# Fitting a nanobody to a Curtobacterium SCP2 domain

The surface this nanobody covers, on an SCP2 domain-containing protein from Curtobacterium, combines a helix bearing acidic and hydrophobic side chains, a glycine-rich stretch of strand, and neighbouring loops. All structures and outcomes here come from computer prediction, with nothing measured in the laboratory.

Target sequence: MPEIMEVRDVLAVIRPAVLAMLHPHEAATLQLFLIDVGDSVRAWDNSWTPLQDDDVVIDGSAMARWRILREHGGSGSLHIEGGTDELVAAVQSDLQDFIACSRRTWGELRPLPPR

Starting nanobody: EVQLVESGGGVVQPGGSLRLSCAASGFTFSSYPMYWYRQAAGIERELIASISFKGNAIYVDSVKGRFTISRDNSENTMYLQMNSLRAEDTGLYYCARPKGGFFGPLDPNDPRYFYWGQGTLVTVSS

Predicted structure:
């Protein structure tokens, strides 16, 4: 993996991985973007200000954020230098936690690709 | 799988010191903030310190100036240095990692939103 990517290129990697875990009606509501880790120096980061598609991402500089069925979630910091498979696995792990802890219509556990 | 293992607890006299460790595995440790909680008998688990993935620490008032949280991302380990220990510091100490997807304003005392270790016992007695 390169040391530097644009936001659009990171999203091109993680969006298919996120969609692969969602039922069609959930996928239809997906909003997915990246934020700058800068606001995450606190123990719990509440930032939802999207980075722009041509903004620069370096290893650990960004986090994913999503809305699915009006619920808000996200990833830990994204490590792009570890390769595509590790990046996808990390995002899918965080999404599984989100799905498992979500309320109402979709709080089920789902099989994940091997981690 | 996410695993957290605390160690370093023991019996110590008031005014003494202990250093707790939390060994992490099954996830990219450097990607997540980490937390220390404690639970005294008959009381709900309470947050005492947190550390961001950049190493910035936040403490509750009752431990400020006495406890220091730190992390070593290369060893996948978080630490809690406890100095000037008091009888009221007696309890079971847990490390915790937030579950993914819940980085918004969550109740930090809600156990459903965290991965937990088994705890390590600290007893401060004369």
């Amino acid at each position: 993996m390169p040391e530097i990517m644009e936001v659009r290129d990171v999203l091109a990697v993680i969006r298919p991985a996120v969609l692969a875990m969602l039922h069609p009606h959930e996928a239809a509501t997906l909003q997915l973007f990246l934020i700058d880790v800068g606001d995450s120096v606190r123990a719990w980061d509440n930032s939802w200000t999207p980075l722009q598609d041509d903004d620069v991402v370096i290893d650990g500089s960004a986090m994913a954020r999503w809305r699915i069925l009006r619920e808000h979630g996200g990833s830990g910091s994204l490590h792009i230098e570890g390769g595509t498979d590790e990046l996808v696995a990390a995002v899918q792990s965080d999404l599984q936690d989100f799905i498992a802890c979500s309320r109402r219509t979709w709080g089920e556990l789902r099989p994940l690709p091997p981690r | 799988e996410v695993q957290l293992v605390e160690s370093g607890g023991g019996v110590v006299q008031p005014g003494g010191s202990l250093r707790l460790s939390c060994a992490a595995s099954g996830f990219t440790f450097s990607s997540y903030p980490m937390y220390w909680y404690r639970q005294a008998a008959g009381i709900e688990r309470e947050l005492i310190a947190s550390i961001s993935f950049k190493g910035n620490a936040i403490y509750v008032d009752s431990v400020k100036g006495r406890f220091t949280i730190s992390r070593d991302n290369s060893e996948n380990t978080m630490y809690l240095q406890m100095n000037s220990l008091r009888a009221e510091d007696t309890g079971l100490y847990y490390c915790a990692r937030p579950k993914g997807g819940f980085f918004g304003p969550l109740d930090p005392n809600d156990p459903r939103y965290f991965y937990w270790g088994q705890g390590t016992l600290v007893t401060v007695s004369s």

Residues are numbered sequentially along each chain, not by an antibody scheme. Every swap is in the nanobody, whose binding loops are CDR1, CDR2 and CDR3. Each design is made from, and compared with, the best so far, called the parent.

## 1. F53T and G100N

In CDR2, F53 rests against target V37 and M63; in CDR3, the G100 backbone hydrogen-bonds to target D97. What do threonine and asparagine do here?

Computed binding goes down, and no reliable pose emerges. Lost hydrophobic packing or reduced backbone freedom could be responsible.

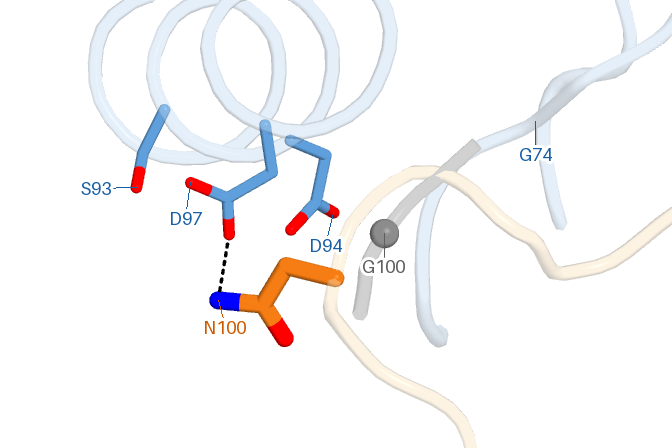
G100N is shown with the old residue gray, the new one orange, and target G74, D94 and D97 blue. Only one of the repeated predictions is pictured each time, with dashes for its possible hydrogen bonds; a bond that most other predictions lack is treated as absent in the text.

## 2. T28Y and P108L

T28 in CDR1 only grazes target H79, and P108 in CDR3 has no consistent contact. What follows from enlarging both?

The predicted gain is large, and this design becomes the parent. Y28 lies against target H79, E86 and A90 and hydrogen-bonds to E86, while binder K54 picks up target D39. L108 finds no steady partner, so tyrosine's reach is a plausible explanation, though neither swap is tested alone.

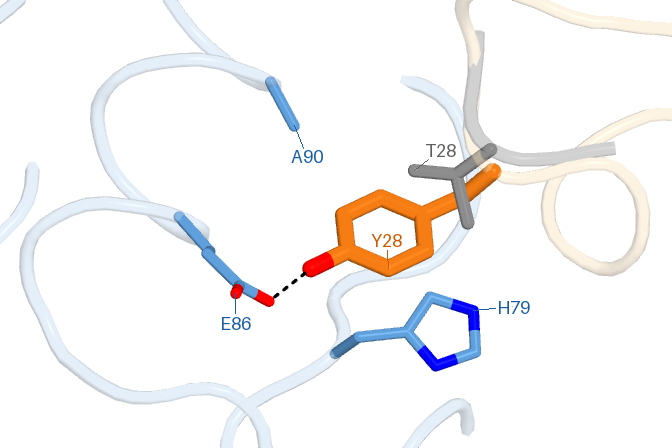
T28Y is shown with target H79, E86 and A90.

## 3. G101V and R112N

In CDR3, G101 bonds backbone to backbone with target G74, and R112 brushes target C101, R104 and T105. How do valine and asparagine compare?

The design outperforms the parent in silico, and both swaps carry forward. V101 meets target F98 and C101, while binder G100 switches its backbone bond from target D97 to G74. N112 only skims target C101. Covering the hydrophobic helix face may help, as may removing a positive charge near target R104.

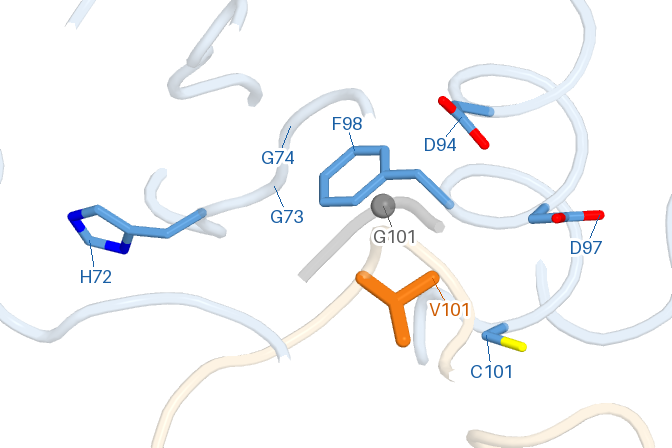
G101V is shown with target G74, D97, F98 and C101.

## 4. F103T

F103 in CDR3 lies against target D45, N46 and W48. Can threonine take its place?

Computed binding goes down sharply, with no dependable pose. Threonine is probably too small and polar to replace the ring beside the target's tryptophan.

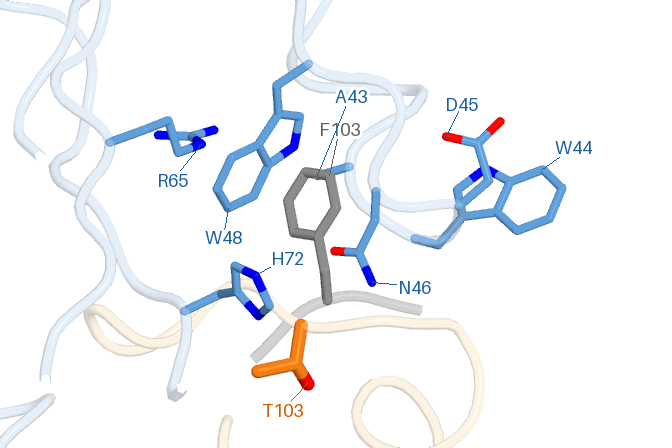
F103T is shown with target D45, N46 and W48.

## 5. K99R and F103S

K99 in CDR3 leans on target D97, and F103 on target D45, N46 and W48. What happens with arginine and serine?

The predicted effect is strongly negative, and the binder's placement is uncertain. Given design 4, losing the ring may be enough to explain it; arginine cannot be judged separately.

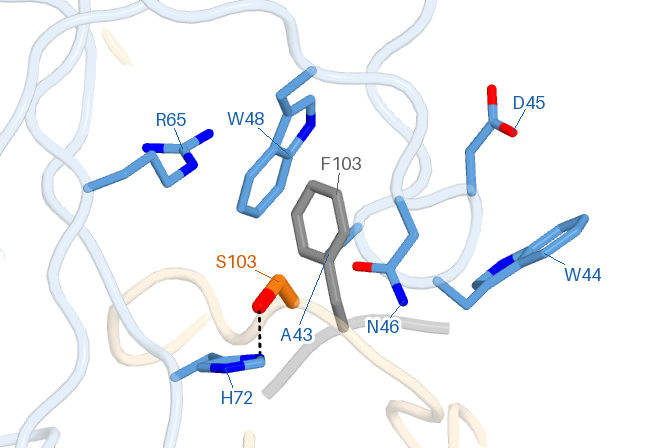
F103S is shown with target D45, N46 and W48.

## 6. F102Y

F102 in CDR3 makes only glancing contact with target W44 and H72. What does adding a hydroxyl do?

It brings a large predicted loss and leaves the pose unresolved. The parent's light contacts do not explain this sensitivity.

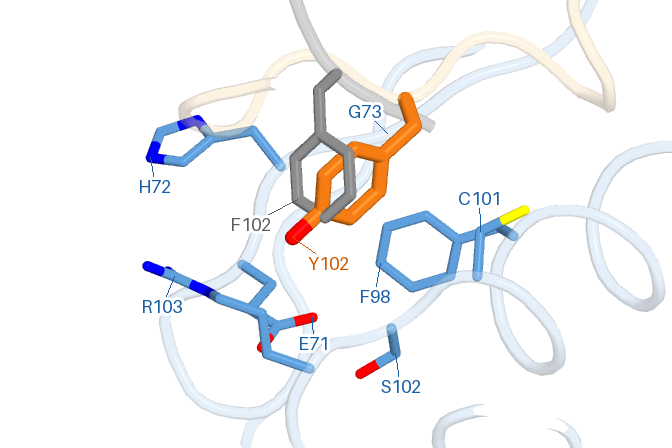
F102Y is shown with target H72, F98 and C101.

## 7. Y28T and V101G

Y28 touches target H79 and hydrogen-bonds to E86, while V101 covers target F98 and C101. What if both revert to their starting residues?

The design underperforms in silico. T28 keeps target H79 but lacks the E86 bond, and G101 trades hydrophobic packing for its old bond to target G74. Since binder L108 and N112 remain, at least one of Y28 and V101 appears to contribute in its own right.

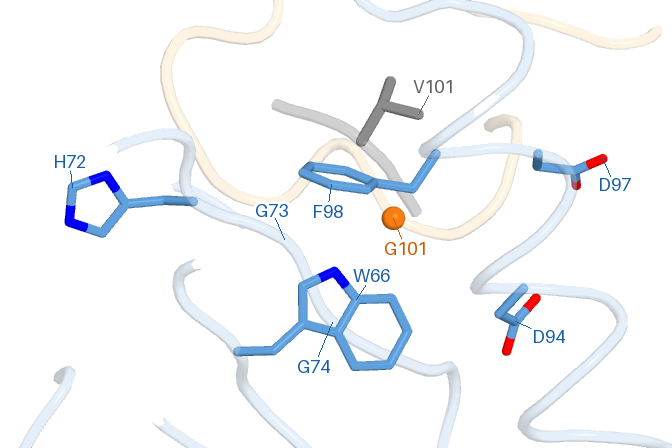
V101G is shown with target G74, D97 and F98.

## 8. Y32F

Y32 in CDR1 sits against target G76 and D94, hydrogen-bonding to the latter. What does removing its hydroxyl do?

Computed binding goes down steeply, and no trustworthy pose remains. Because the ring is preserved, the bond to the target's carboxylate is the likely missing piece.

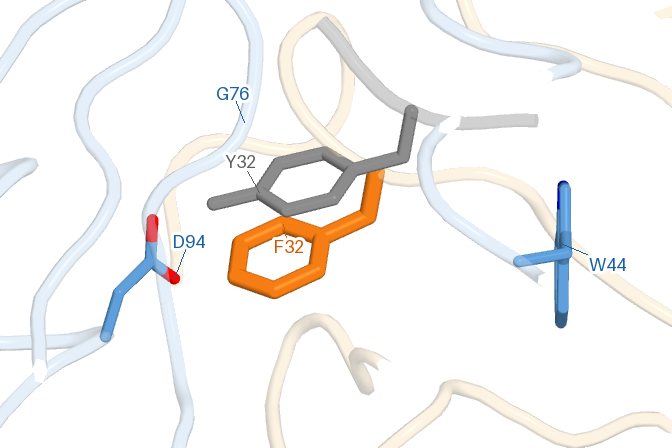
Y32F is shown with target W44, G76 and D94.

## 9. S31G and S52R

S31 in CDR1 nestles against target G76 and S77, bonding to the S77 backbone. S52 in CDR2 hydrogen-bonds to target D39 and touches V41. How do glycine and arginine fare?

The predicted loss is large, without a settled pose. Glycine may loosen CDR1, and arginine, although complementary in charge to target D39, may not fit a serine's space.

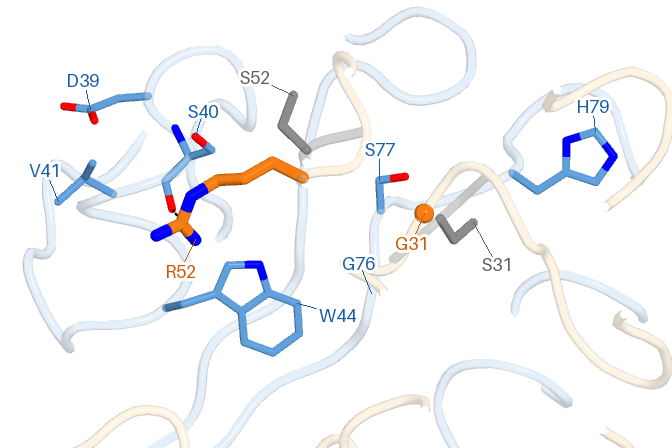
S31G and S52R are shown with target D39, V41, G76 and S77.

## 10. Y28H and F53S

Y28 engages target H79 and E86, and F53 contacts target V37, M63 and S77. What comes of histidine and serine?

The predicted effect is strongly negative. H28 stays on target H79 without bonding to E86, and S53 merely grazes target V37. Both the missing bond and the thinner hydrophobic packing could contribute.

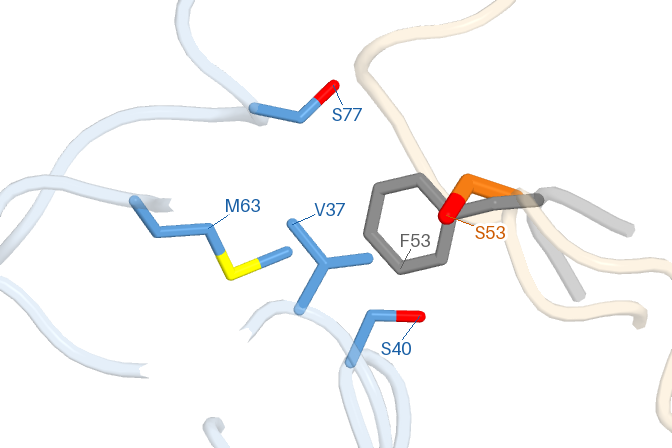
F53S is shown with target V37, M63 and S77.

## 11. Y28D and S50Y

Y28 meets target H79 and E86, while S50 in CDR2 touches target V41. How does the interface respond to aspartate and tyrosine?

Computed binding goes far down, and the complex cannot be modelled reliably. Aspartate might repel target E86, or tyrosine might crowd target V41.

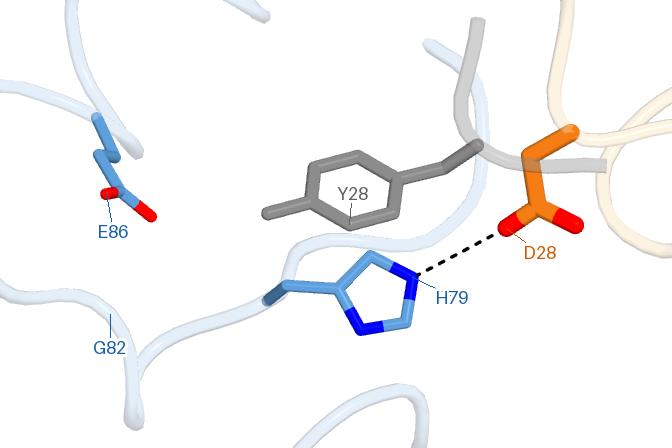
Y28D is shown with target H79, G82 and E86.

## 12. S31T and F103V

S31 fits against target G76 and S77, and F103 against target D45, N46 and W48. What do two branched side chains do?

This design underperforms heavily in silico, with no clear pose. Valine is hydrophobic but may lack the ring's reach, and threonine's extra methyl could disturb the close backbone pairing.

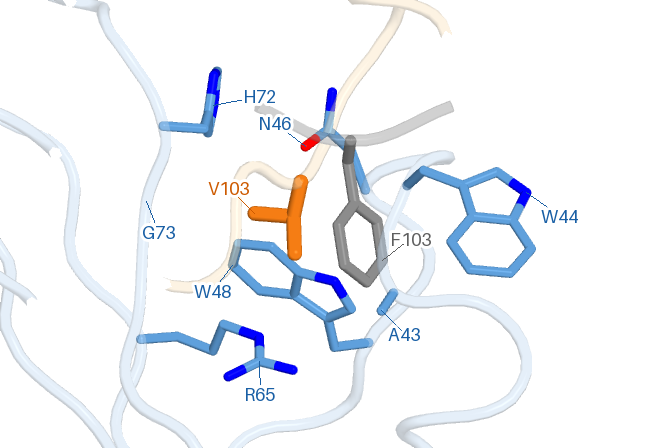
F103V is shown with target W44, N46 and W48.

## 13. K54H

K54 in CDR2 lies against target D39. What changes with histidine?

A large predicted loss follows, and the pose is uncertain. Histidine is shorter and mostly neutral, so it probably suits this acidic loop less well than flexible, positive lysine.

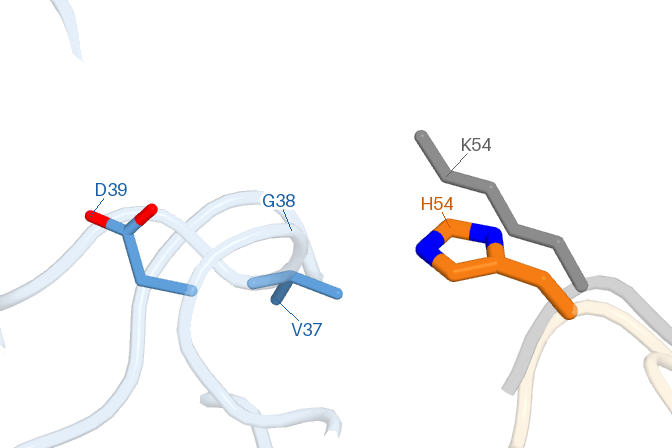
K54H is shown with target V37, G38 and D39.

## 14. Y28E and G100W

Y28 contacts target H79 and E86, and G100 pairs with the backbone of target G74. What is the effect of glutamate and tryptophan?

The predicted effect is sharply negative, leaving no credible placement. Glutamate may repel target E86, while tryptophan may obstruct the close approach of the backbones.

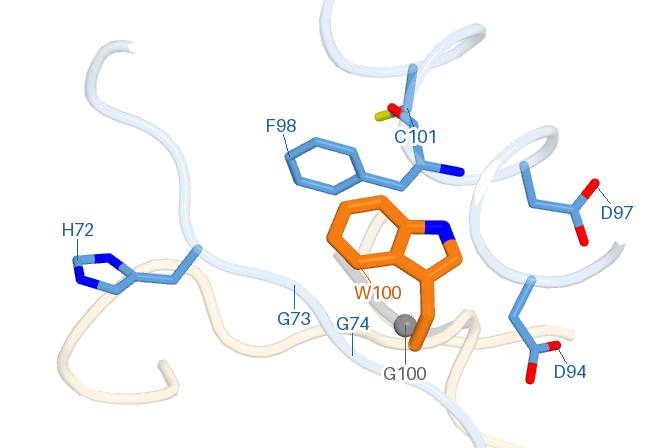
G100W is shown with target G74, D94, D97 and F98.

## 15. Y32N and F102Y

Y32 rests on target G76 and bonds to D94; F102 lightly touches target W44 and H72. How does pairing asparagine with tyrosine turn out?

Computed binding goes down a long way, with no dependable pose. F102Y already does this alone, so Y32N's share is unknown, though asparagine may be too short to reach target D94.

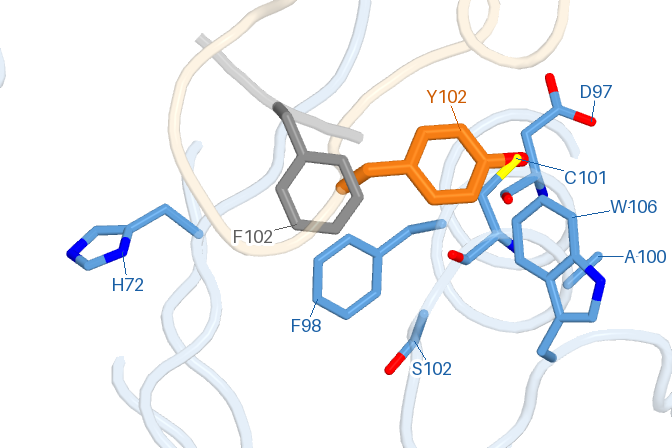
F102Y is laid onto the earlier design's pose, with target H72, F98 and C101.

## 16. K54R and K99N

K54 touches target D39, and K99 touches target D97. What if the first becomes arginine and the second asparagine?

The result is a large predicted loss and an unresolved pose. Asparagine removes a positive charge beside an acid, while arginine keeps its site's charge but changes shape; either might be the cause.

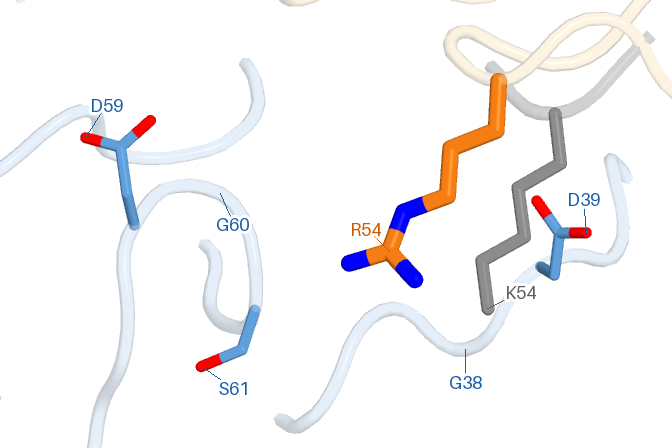
K54R is shown with target G38, D39 and D59.

## 17. F53M

In the parent, still design 3, F53 contacts target V37, M63 and S77. How does methionine compare?

Computed binding goes up, and the swap is kept. M53 retains only target V37, while binder F102 gains target H72 and binder F103 loses target N46. These contacts do not clearly explain the gain. A flexible hydrophobic chain may fit better than a ring, consistent with the losses in designs carrying small, polar threonine or serine here.

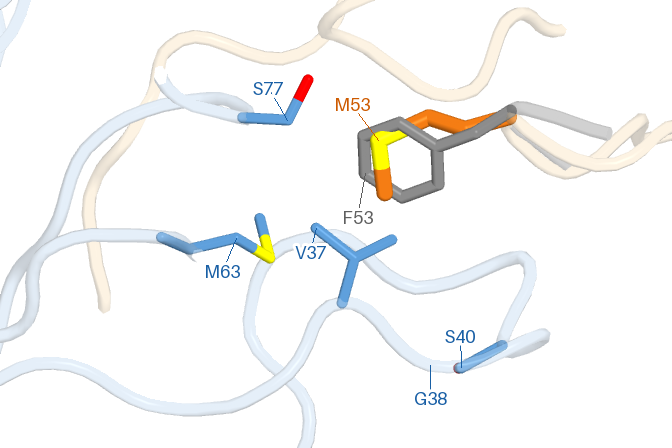
F53M is shown with target V37, M63 and S77.

## What this target wants

Design 17 is the best overall, carrying T28Y, F53M, G101V, P108L and R112N. It far outperforms the start in silico, and its interface is confidently predicted.

Final sequence: EVQLVESGGGVVQPGGSLRLSCAASGFYFSSYPMYWYRQAAGIERELIASISMKGNAIYVDSVKGRFTISRDNSENTMYLQMNSLRAEDTGLYYCARPKGVFFGPLDLNDPNYFYWGQGTLVTVSS

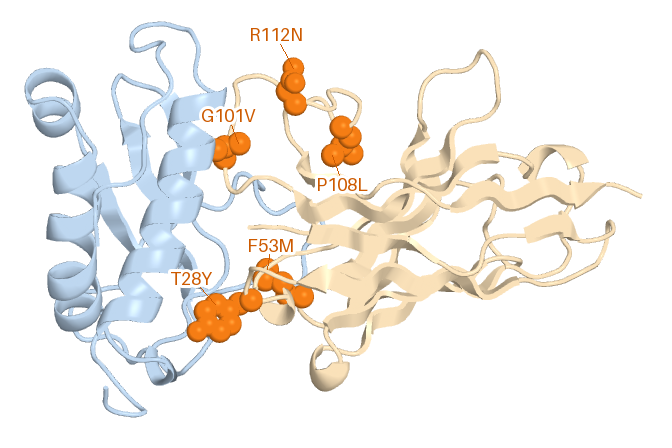
The final complex shows the target pale blue, the binder pale orange, and side chains that differ from the start as orange spheres.

In CDR1, the predictions favor tyrosines that hydrogen-bond to the target's acids: Y32 to D94 and, on evidence from paired swaps, Y28 to E86. Small S31 pairs with the target's S77 backbone. In CDR2, they favor flexible, hydrophobic M53 on target V37 and lysine at 54 beside target D39, with small S50 and S52 against target V41.

In CDR3, the favored arrangement places G100 against the backbone of target G74 and hydrophobic V101 on target F98. Binder R97, never varied, forms salt bridges with target D94 and D97, and binder K99 and Y115 also contact D97. Phenylalanine is preferred at both 102 and 103. In the final model F102 sits among target W44, W48, R65 and H72, although that model's contacts do not explain the preference for F103.

The clearest things to avoid, by prediction, are removing the hydroxyl at binder position 32, adding one at 102, shrinking 103 to threonine and placing histidine at 54. Acids at 28, small polar residues at 53 and bulky ones at 50, 52 or 100 also look unfavorable, though each appears only alongside another swap.